Editing a nanobody against a helix-turn-helix protein

The surface covered by this nanobody ran from a loop carrying an exposed tyrosine, across the start of a helix, to a patch of aromatic and hydrophobic side chains. It belongs to an HTH cro/C1-type domain-containing protein, and the sequence here may be just one domain of it.

Target sequence: MLVEIMKTNIKQYRKELKMTQEELAEAVDVTRQTIIALEQGRYNPSLTLAYRVTKALKRRYIEDVFSLEEID

Starting nanobody: EVQLVESGGRLVRTGGSLRLSCAASGRSLSNFDVGWFRQAPGKEREVVAAILLSIGITWHADFVKGRFTISRDNAKNTVYLQMNSLKPEDTAVYYCAANEIIGEGGAIYYWGQGTQVTVSS

Predicted complex (target, then binder):
């Protein structure tokens, strides 16, 4: 019923900046594997990580990059 | 386990003020990121404000900046959302959330049951 998974636009915004997964990982101090998992929707980021990723992608709003989907 | 209970939601007129509370039990929130989210009918749940303890930042979404303020009282294990200059578009169920960090920037989210805020014209 209620949401546990964050849908993301990380890949879209990362590619608009011509940024590699490794570059994003370094900017937010996680592994590249963590960035890959985030882009695939397989990882629930803390609010802190979500904030840092949003800023690294030059976006103002967390909700532009991450959204919560209901799971039925 | 941590349990979160929101309170304070009610009907208010446009321009009014309201303070929401989120009382935590079971575990202390002192080491958790905490936040307020809202969900209007037919819309996805969106983050409103957060206290990001690990990096010492308090964050507010742009659509509430200047009107809403998140805060917390560690002694009472409670998180607050002060809402001023309310608009009809602020009508939603408001949820409190806490993050338990599980490594590599991941977290388990604990959610309250929500409290209804309705802003009339």
């Amino acid at each position: 019923m209620l949401v546990e998974i964050m849908k993301t636009n990380i890949k879209q915004y990362r590619k608009e900046l011509k940024m590699t997964q490794e570059e994003l990982a370094e900017a937010v101090d996680v592994t590249r594997q963590t960035i890959i998992a985030l882009e695939q929707g397989r990882y629930n980021p803390s609010l802190t990580l979500a904030y840092r990723v949003t800023k690294a992608l030059k976006r103002r709003y967390i909700e532009d990059v991450f959204s919560l989907e209901e799971i039925d | 386990e941590v349990q979160l209970v929101e309170s304070g939601g009610r009907l208010v007129r446009t321009g009014g003020s309201l303070r929401l509370s989120c009382a935590a039990s079971g575990r202390s929130l002192s080491n958790f990121d905490v936040g307020w989210f809202r969900q209007a009918p037919g819309k996805e749940r969106e983050v409103v404000a957060a206290i990001l303890l690990s990096i010492g930042i308090t964050w507010h979404a742009d659509f509430v900046k200047g009107r809403f303020t998140i805060s917390r009282d560690n002694a009472k294990n409670t998180v607050y959302l002060q809402m001023n200059s309310l608009k009809p578009e602020d009508t939603a169920v408001y949820y409190c959330a806490a993050n338990e960090i599980i490594g590599e920037g991941g977290a388990i989210y604990y959610w309250g049951q929500g409290t209804q805020v309705t802003v009339s014209s």

All structures and binding outcomes here were computed, and none was measured in an experiment. Numbering runs sequentially along each chain, without an antibody scheme.

At the start, the binder's CDR3 loop lay along target residues Y43 to S46 and reached V30 and T31. Binder D33 and CDR2 covered target L47, T48 and Y51, while the framework met target Y61, I62 and L68. Each candidate was made from the running best and compared with it.

The first candidate carried I108E, at a CDR3 position with no lasting target contact. Predicted binding was about the same, and the starting design stayed. The glutamate found no steady partner either, which probably explains why its charge mattered little.

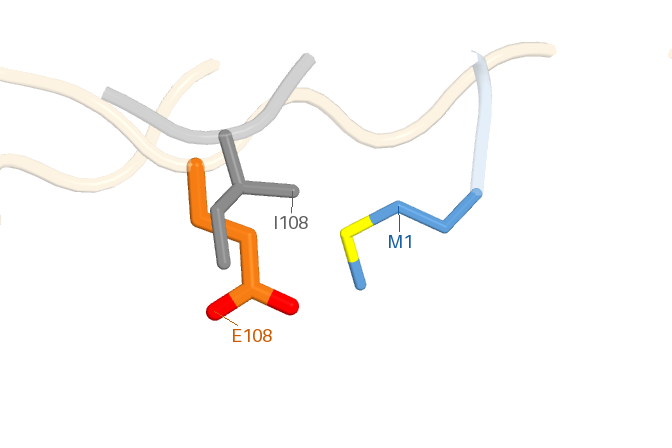
I108E near target M1, with the old side chain gray, the new one orange and the target's residues blue. Only one of the repeated predictions is pictured each time, with dashes for its possible hydrogen bonds; a bond that most other predictions lack is treated as absent in the text.

G105H and G106Q together replaced two CDR3 glycines whose backbones hydrogen-bonded to target S46 and Y43, respectively. The pair was expected to hurt. The binder could not be placed with confidence, so no contacts explain the result, and neither edit can be singled out.

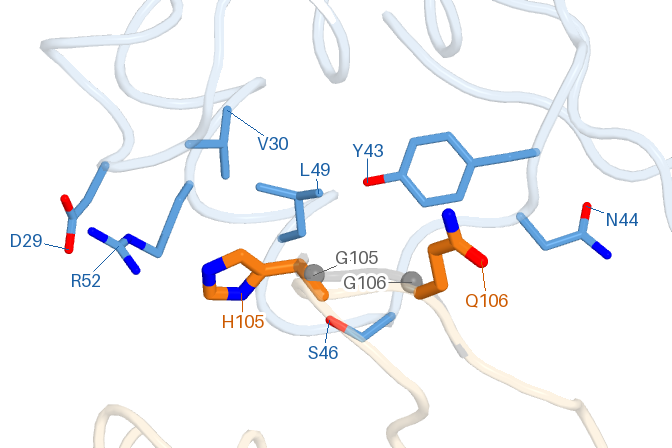
G105H and G106Q with target Y43, N44 and S46.

Next came A50I in CDR2 and E104D in CDR3. The alanine grazed target L47, while the glutamate touched target V30 and hydrogen-bonded to T31 and Y43. This candidate was predicted to bind better and became the running best. The isoleucine rested against target L47, and the aspartate added hydrogen bonds to target T31 and T34. Fuller hydrophobic contact, a better-placed acid or both may have contributed.

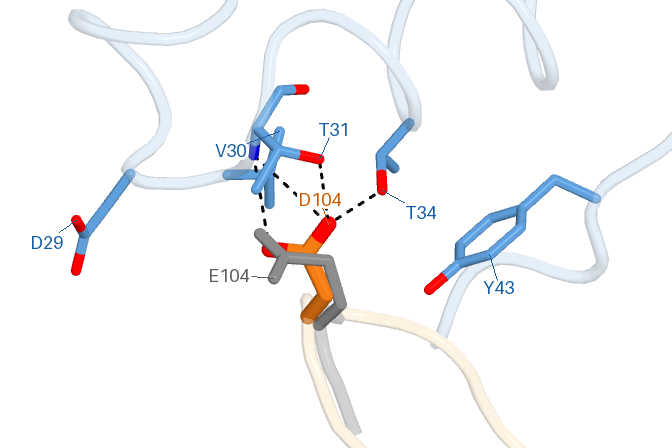
E104D with target V30, T31, T34 and Y43.

W59Y changed a CDR2 tryptophan lying against target Y51, Y61, I62 and E63. The modelled interface improved, and the edit was kept. Tyrosine held on to the first three while hydrogen-bonding to target E63 and the backbone of I62. A ring tipped with a hydroxyl seems to suit this partly polar patch.

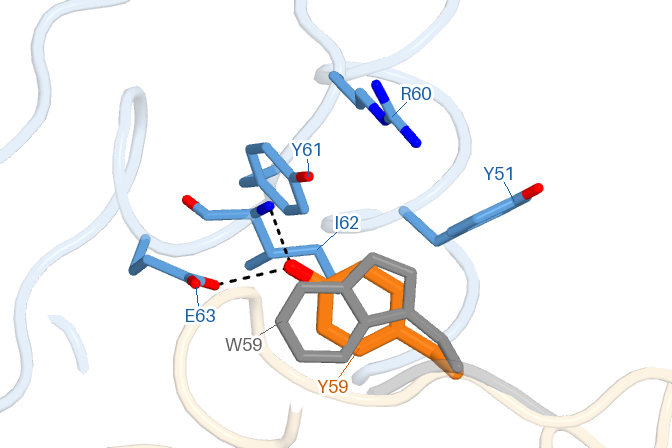
W59Y with target Y51, Y61, I62 and E63.

I50Y put a ring in place of the isoleucine touching target L47. It was computed to be unfavorable. The tyrosine still met that leucine, but binder D33 and Y109 lost contact with it, suggesting that the ring crowded its neighbours.

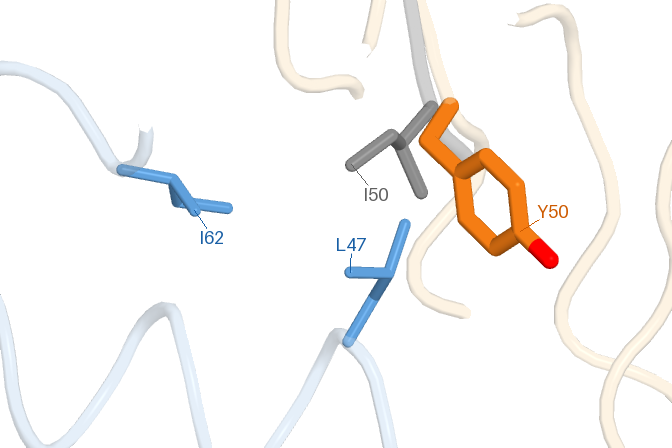
I50Y beside target L47 and I62.

N99Y replaced a CDR3 asparagine that touched target S46 and hydrogen-bonded to the backbone of L47. The modelled interface deteriorated sharply. The tyrosine leaned on target L47 without that bond, and binder Y109 lost its hold there too. The site probably has little room for a ring.

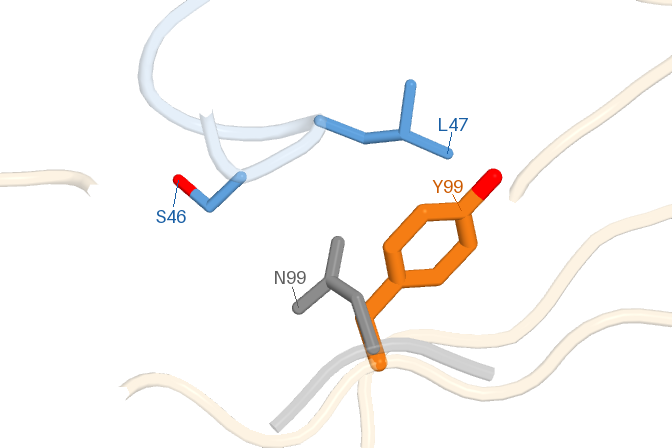
N99Y beside target S46 and L47.

L29S and G106L paired a CDR1 position lacking steady target contact with the glycine whose backbone bonded to target Y43. They were expected to help, and both were carried forward. The serine made no lasting contact, while the new leucine settled against target T34, L38 and Y43. That added burial is the likelier cause, although the edits were not tested separately.

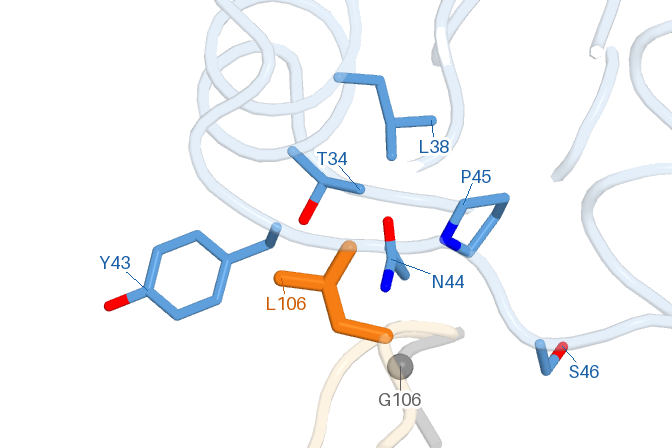
G106L with target T34, L38 and Y43.

N99G removed the side chain that met target S46 and the L47 backbone. This candidate was predicted to bind far worse, and no reliable arrangement of the complex emerged. Glycine may have both removed a polar anchor and loosened the loop.

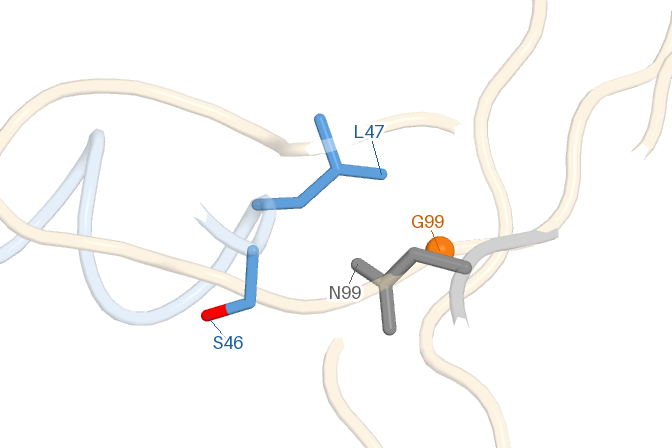
N99G laid onto the earlier design's pose, with target S46 and L47.

Y59W restored tryptophan where tyrosine touched target Y51, Y61 and I62 and hydrogen-bonded to I62 and E63. The reversal was expected to hurt. Tryptophan retained only target Y51, which binder I55 and I57 stopped touching. This supported the idea that the tyrosine's hydrogen bonds help seat CDR2.

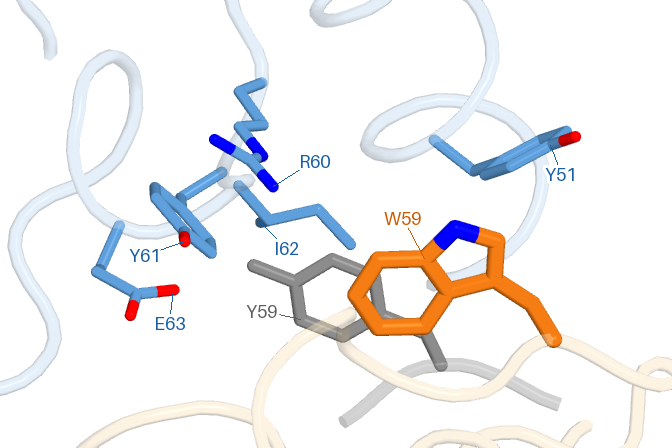
Y59W with target Y51, Y61, I62 and E63.

N99D swapped the amide beside target S46 and the L47 backbone for an acid. It was computed to be favorable and joined the running best. Both contacts remained, and binder D104 gained a backbone hydrogen bond to target T34. Target L47 begins a helix, where free backbone NH groups often welcome a negative charge, a plausible reason for the gain.

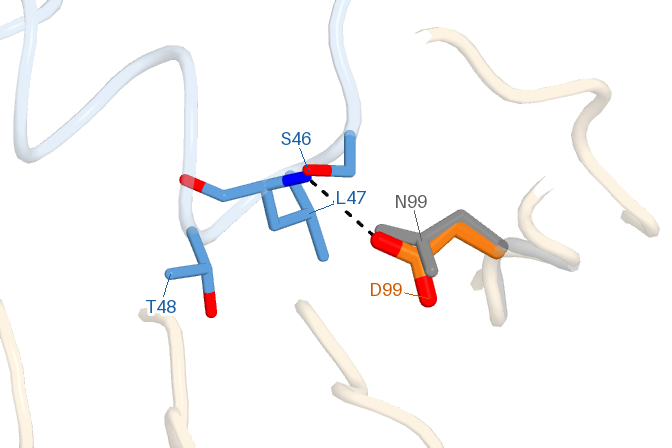
N99D with target S46, L47 and T48.

G35I enlarged a CDR1 glycine that only brushed target L47. The modelled interface deteriorated. Isoleucine reached the leucine, but binder R45 lost target L68 and binder Y59 lost target Y51. The bulk may have shifted how the whole nanobody sat.

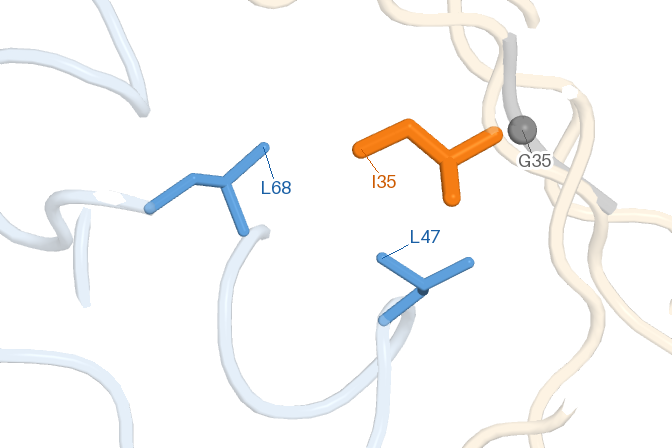
G35I near target L47 and L68.

I50T and D104E altered the isoleucine against target L47 and the aspartate engaging target V30, T31 and T34. The candidate was predicted to bind worse. Threonine still touched the leucine, and glutamate bonded to both target threonines but lost V30. Either thinner hydrophobic cover or an overlong acid could be responsible.

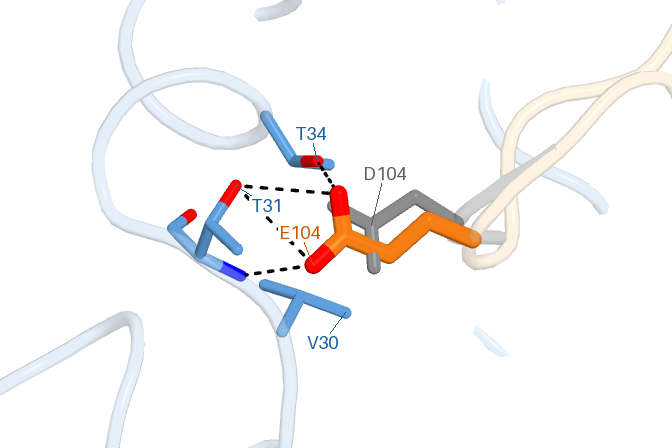
D104E with target V30, T31 and T34.

D99M exchanged the aspartate at target S46 and the L47 backbone for methionine. It was computed to be strongly unfavorable, leaving the binder's placement uncertain. A long, nonpolar side chain presumably could not stand in for a compact hydrogen-bond acceptor.

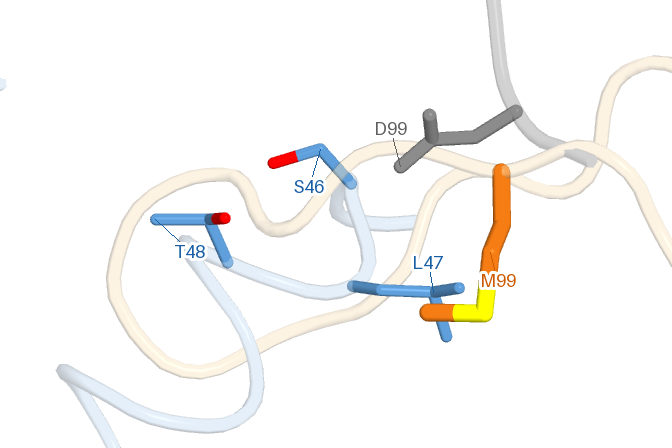
D99M laid onto the earlier design's pose, with target S46, L47 and T48.

G35I returned alongside D104P, changing the glycine near target L47 and the aspartate bonded to target T31 and T34. The combination was expected to hurt badly. Isoleucine again met the leucine, while proline merely skimmed target T34. The lost hydrogen bonds probably added to the cost seen with G35I alone.

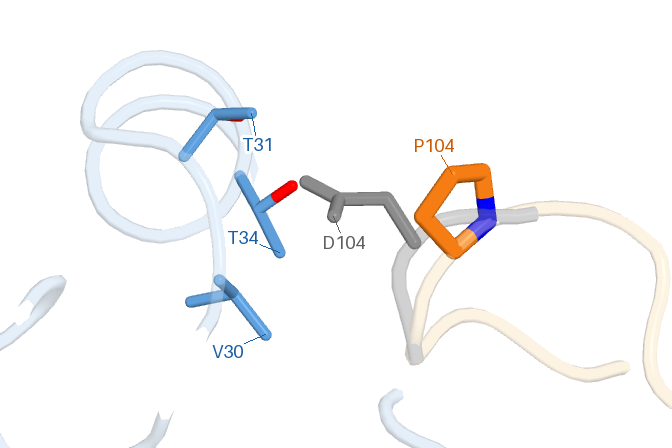
D104P with target V30, T31 and T34.

L106H replaced the leucine nestled against target T34, L38 and Y43. The candidate was predicted to bind worse. Histidine kept only the tyrosine, and neighbouring binder residues D104 and G105 each lost backbone hydrogen bonding. This patch appears to prefer a nonpolar side chain.

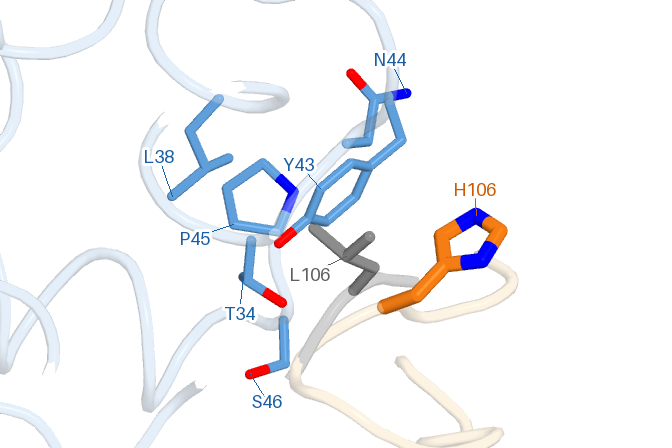
L106H with target T34, L38 and Y43.

I102L rearranged the branching of a CDR3 side chain touching target Y43. Predicted binding was essentially unchanged, so the running best stood. Leucine had no steady contact, suggesting that the original one contributed little.

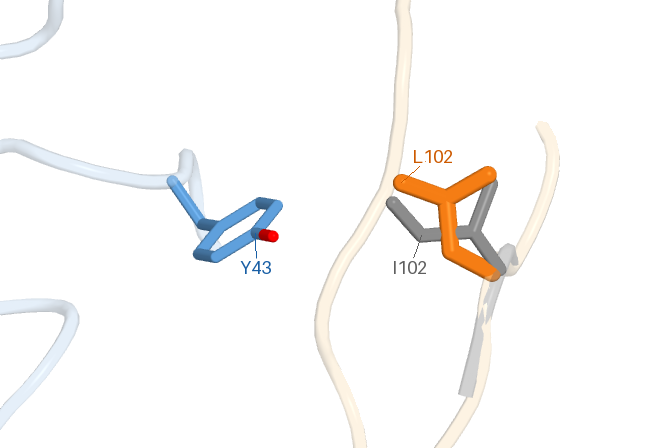
I102L beside target Y43.

Y59W and D104E together reverted the tyrosine bonded to target I62 and E63 and the aspartate bonded to target T31 and T34. The modelled interface deteriorated greatly. Both replacements stayed in contact, but tryptophan made no hydrogen bonds and glutamate kept only those involving a backbone. Losses at two separate sites probably compounded.

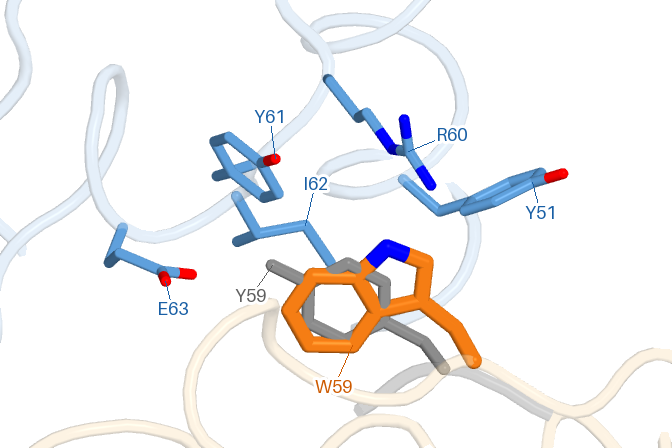
Y59W among target Y51, Y61, I62 and E63.

G35F and D99T changed the glycine near target L47 and the aspartate bonded to that leucine's backbone. The candidate was predicted to bind much worse. Both new residues touched the leucine, and phenylalanine reached target I71, but the hydrogen bond vanished and binder F37 and R45 left target L68. Crowding, the missing bond or both could explain it.

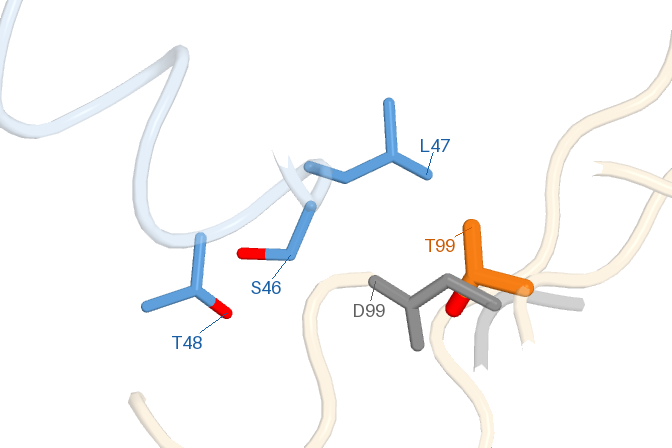
D99T with target S46, L47 and T48.

The overall best was the candidate that introduced D99. It carried L29S, A50I, W59Y, N99D, E104D and G106L, had a confidently modelled interface, and was predicted to bind far better than the start.

Final nanobody: EVQLVESGGRLVRTGGSLRLSCAASGRSSSNFDVGWFRQAPGKEREVVAIILLSIGITYHADFVKGRFTISRDNAKNTVYLQMNSLKPEDTAVYYCAADEIIGDGLAIYYWGQGTQVTVSS

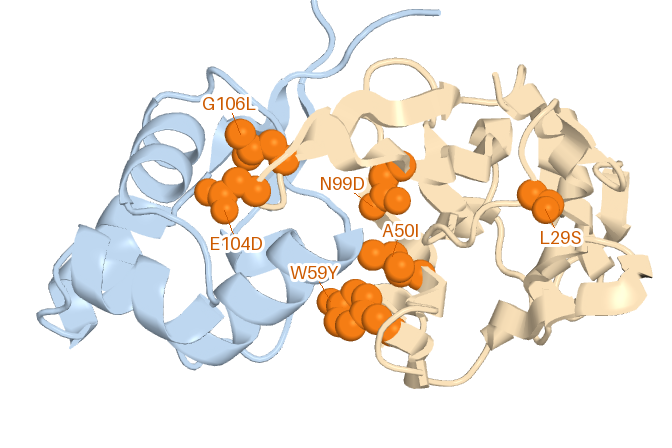
The final complex, with the target pale blue, the binder pale orange and side chains that differ from the start as orange spheres.

Against this target, the predictions favored a compact hydrogen-bond acceptor at binder position 99, ideally aspartate, facing the backbone of target L47. They favored tyrosine at binder 59 for target I62 and E63, and leucine at binder 106 for target T34, L38 and Y43. Isoleucine at binder 50 against target L47 and aspartate at binder 104 against target T31 and T34 also looked useful, though they arrived together and share the credit.

The predictions argued against bulky, nonpolar or absent side chains at binder 99, tryptophan at 59 and histidine at 106. They also discouraged crowding target L47 with a ring at binder 50 or a large replacement for binder G35, since touching that leucine in those ways came at the cost of contacts elsewhere.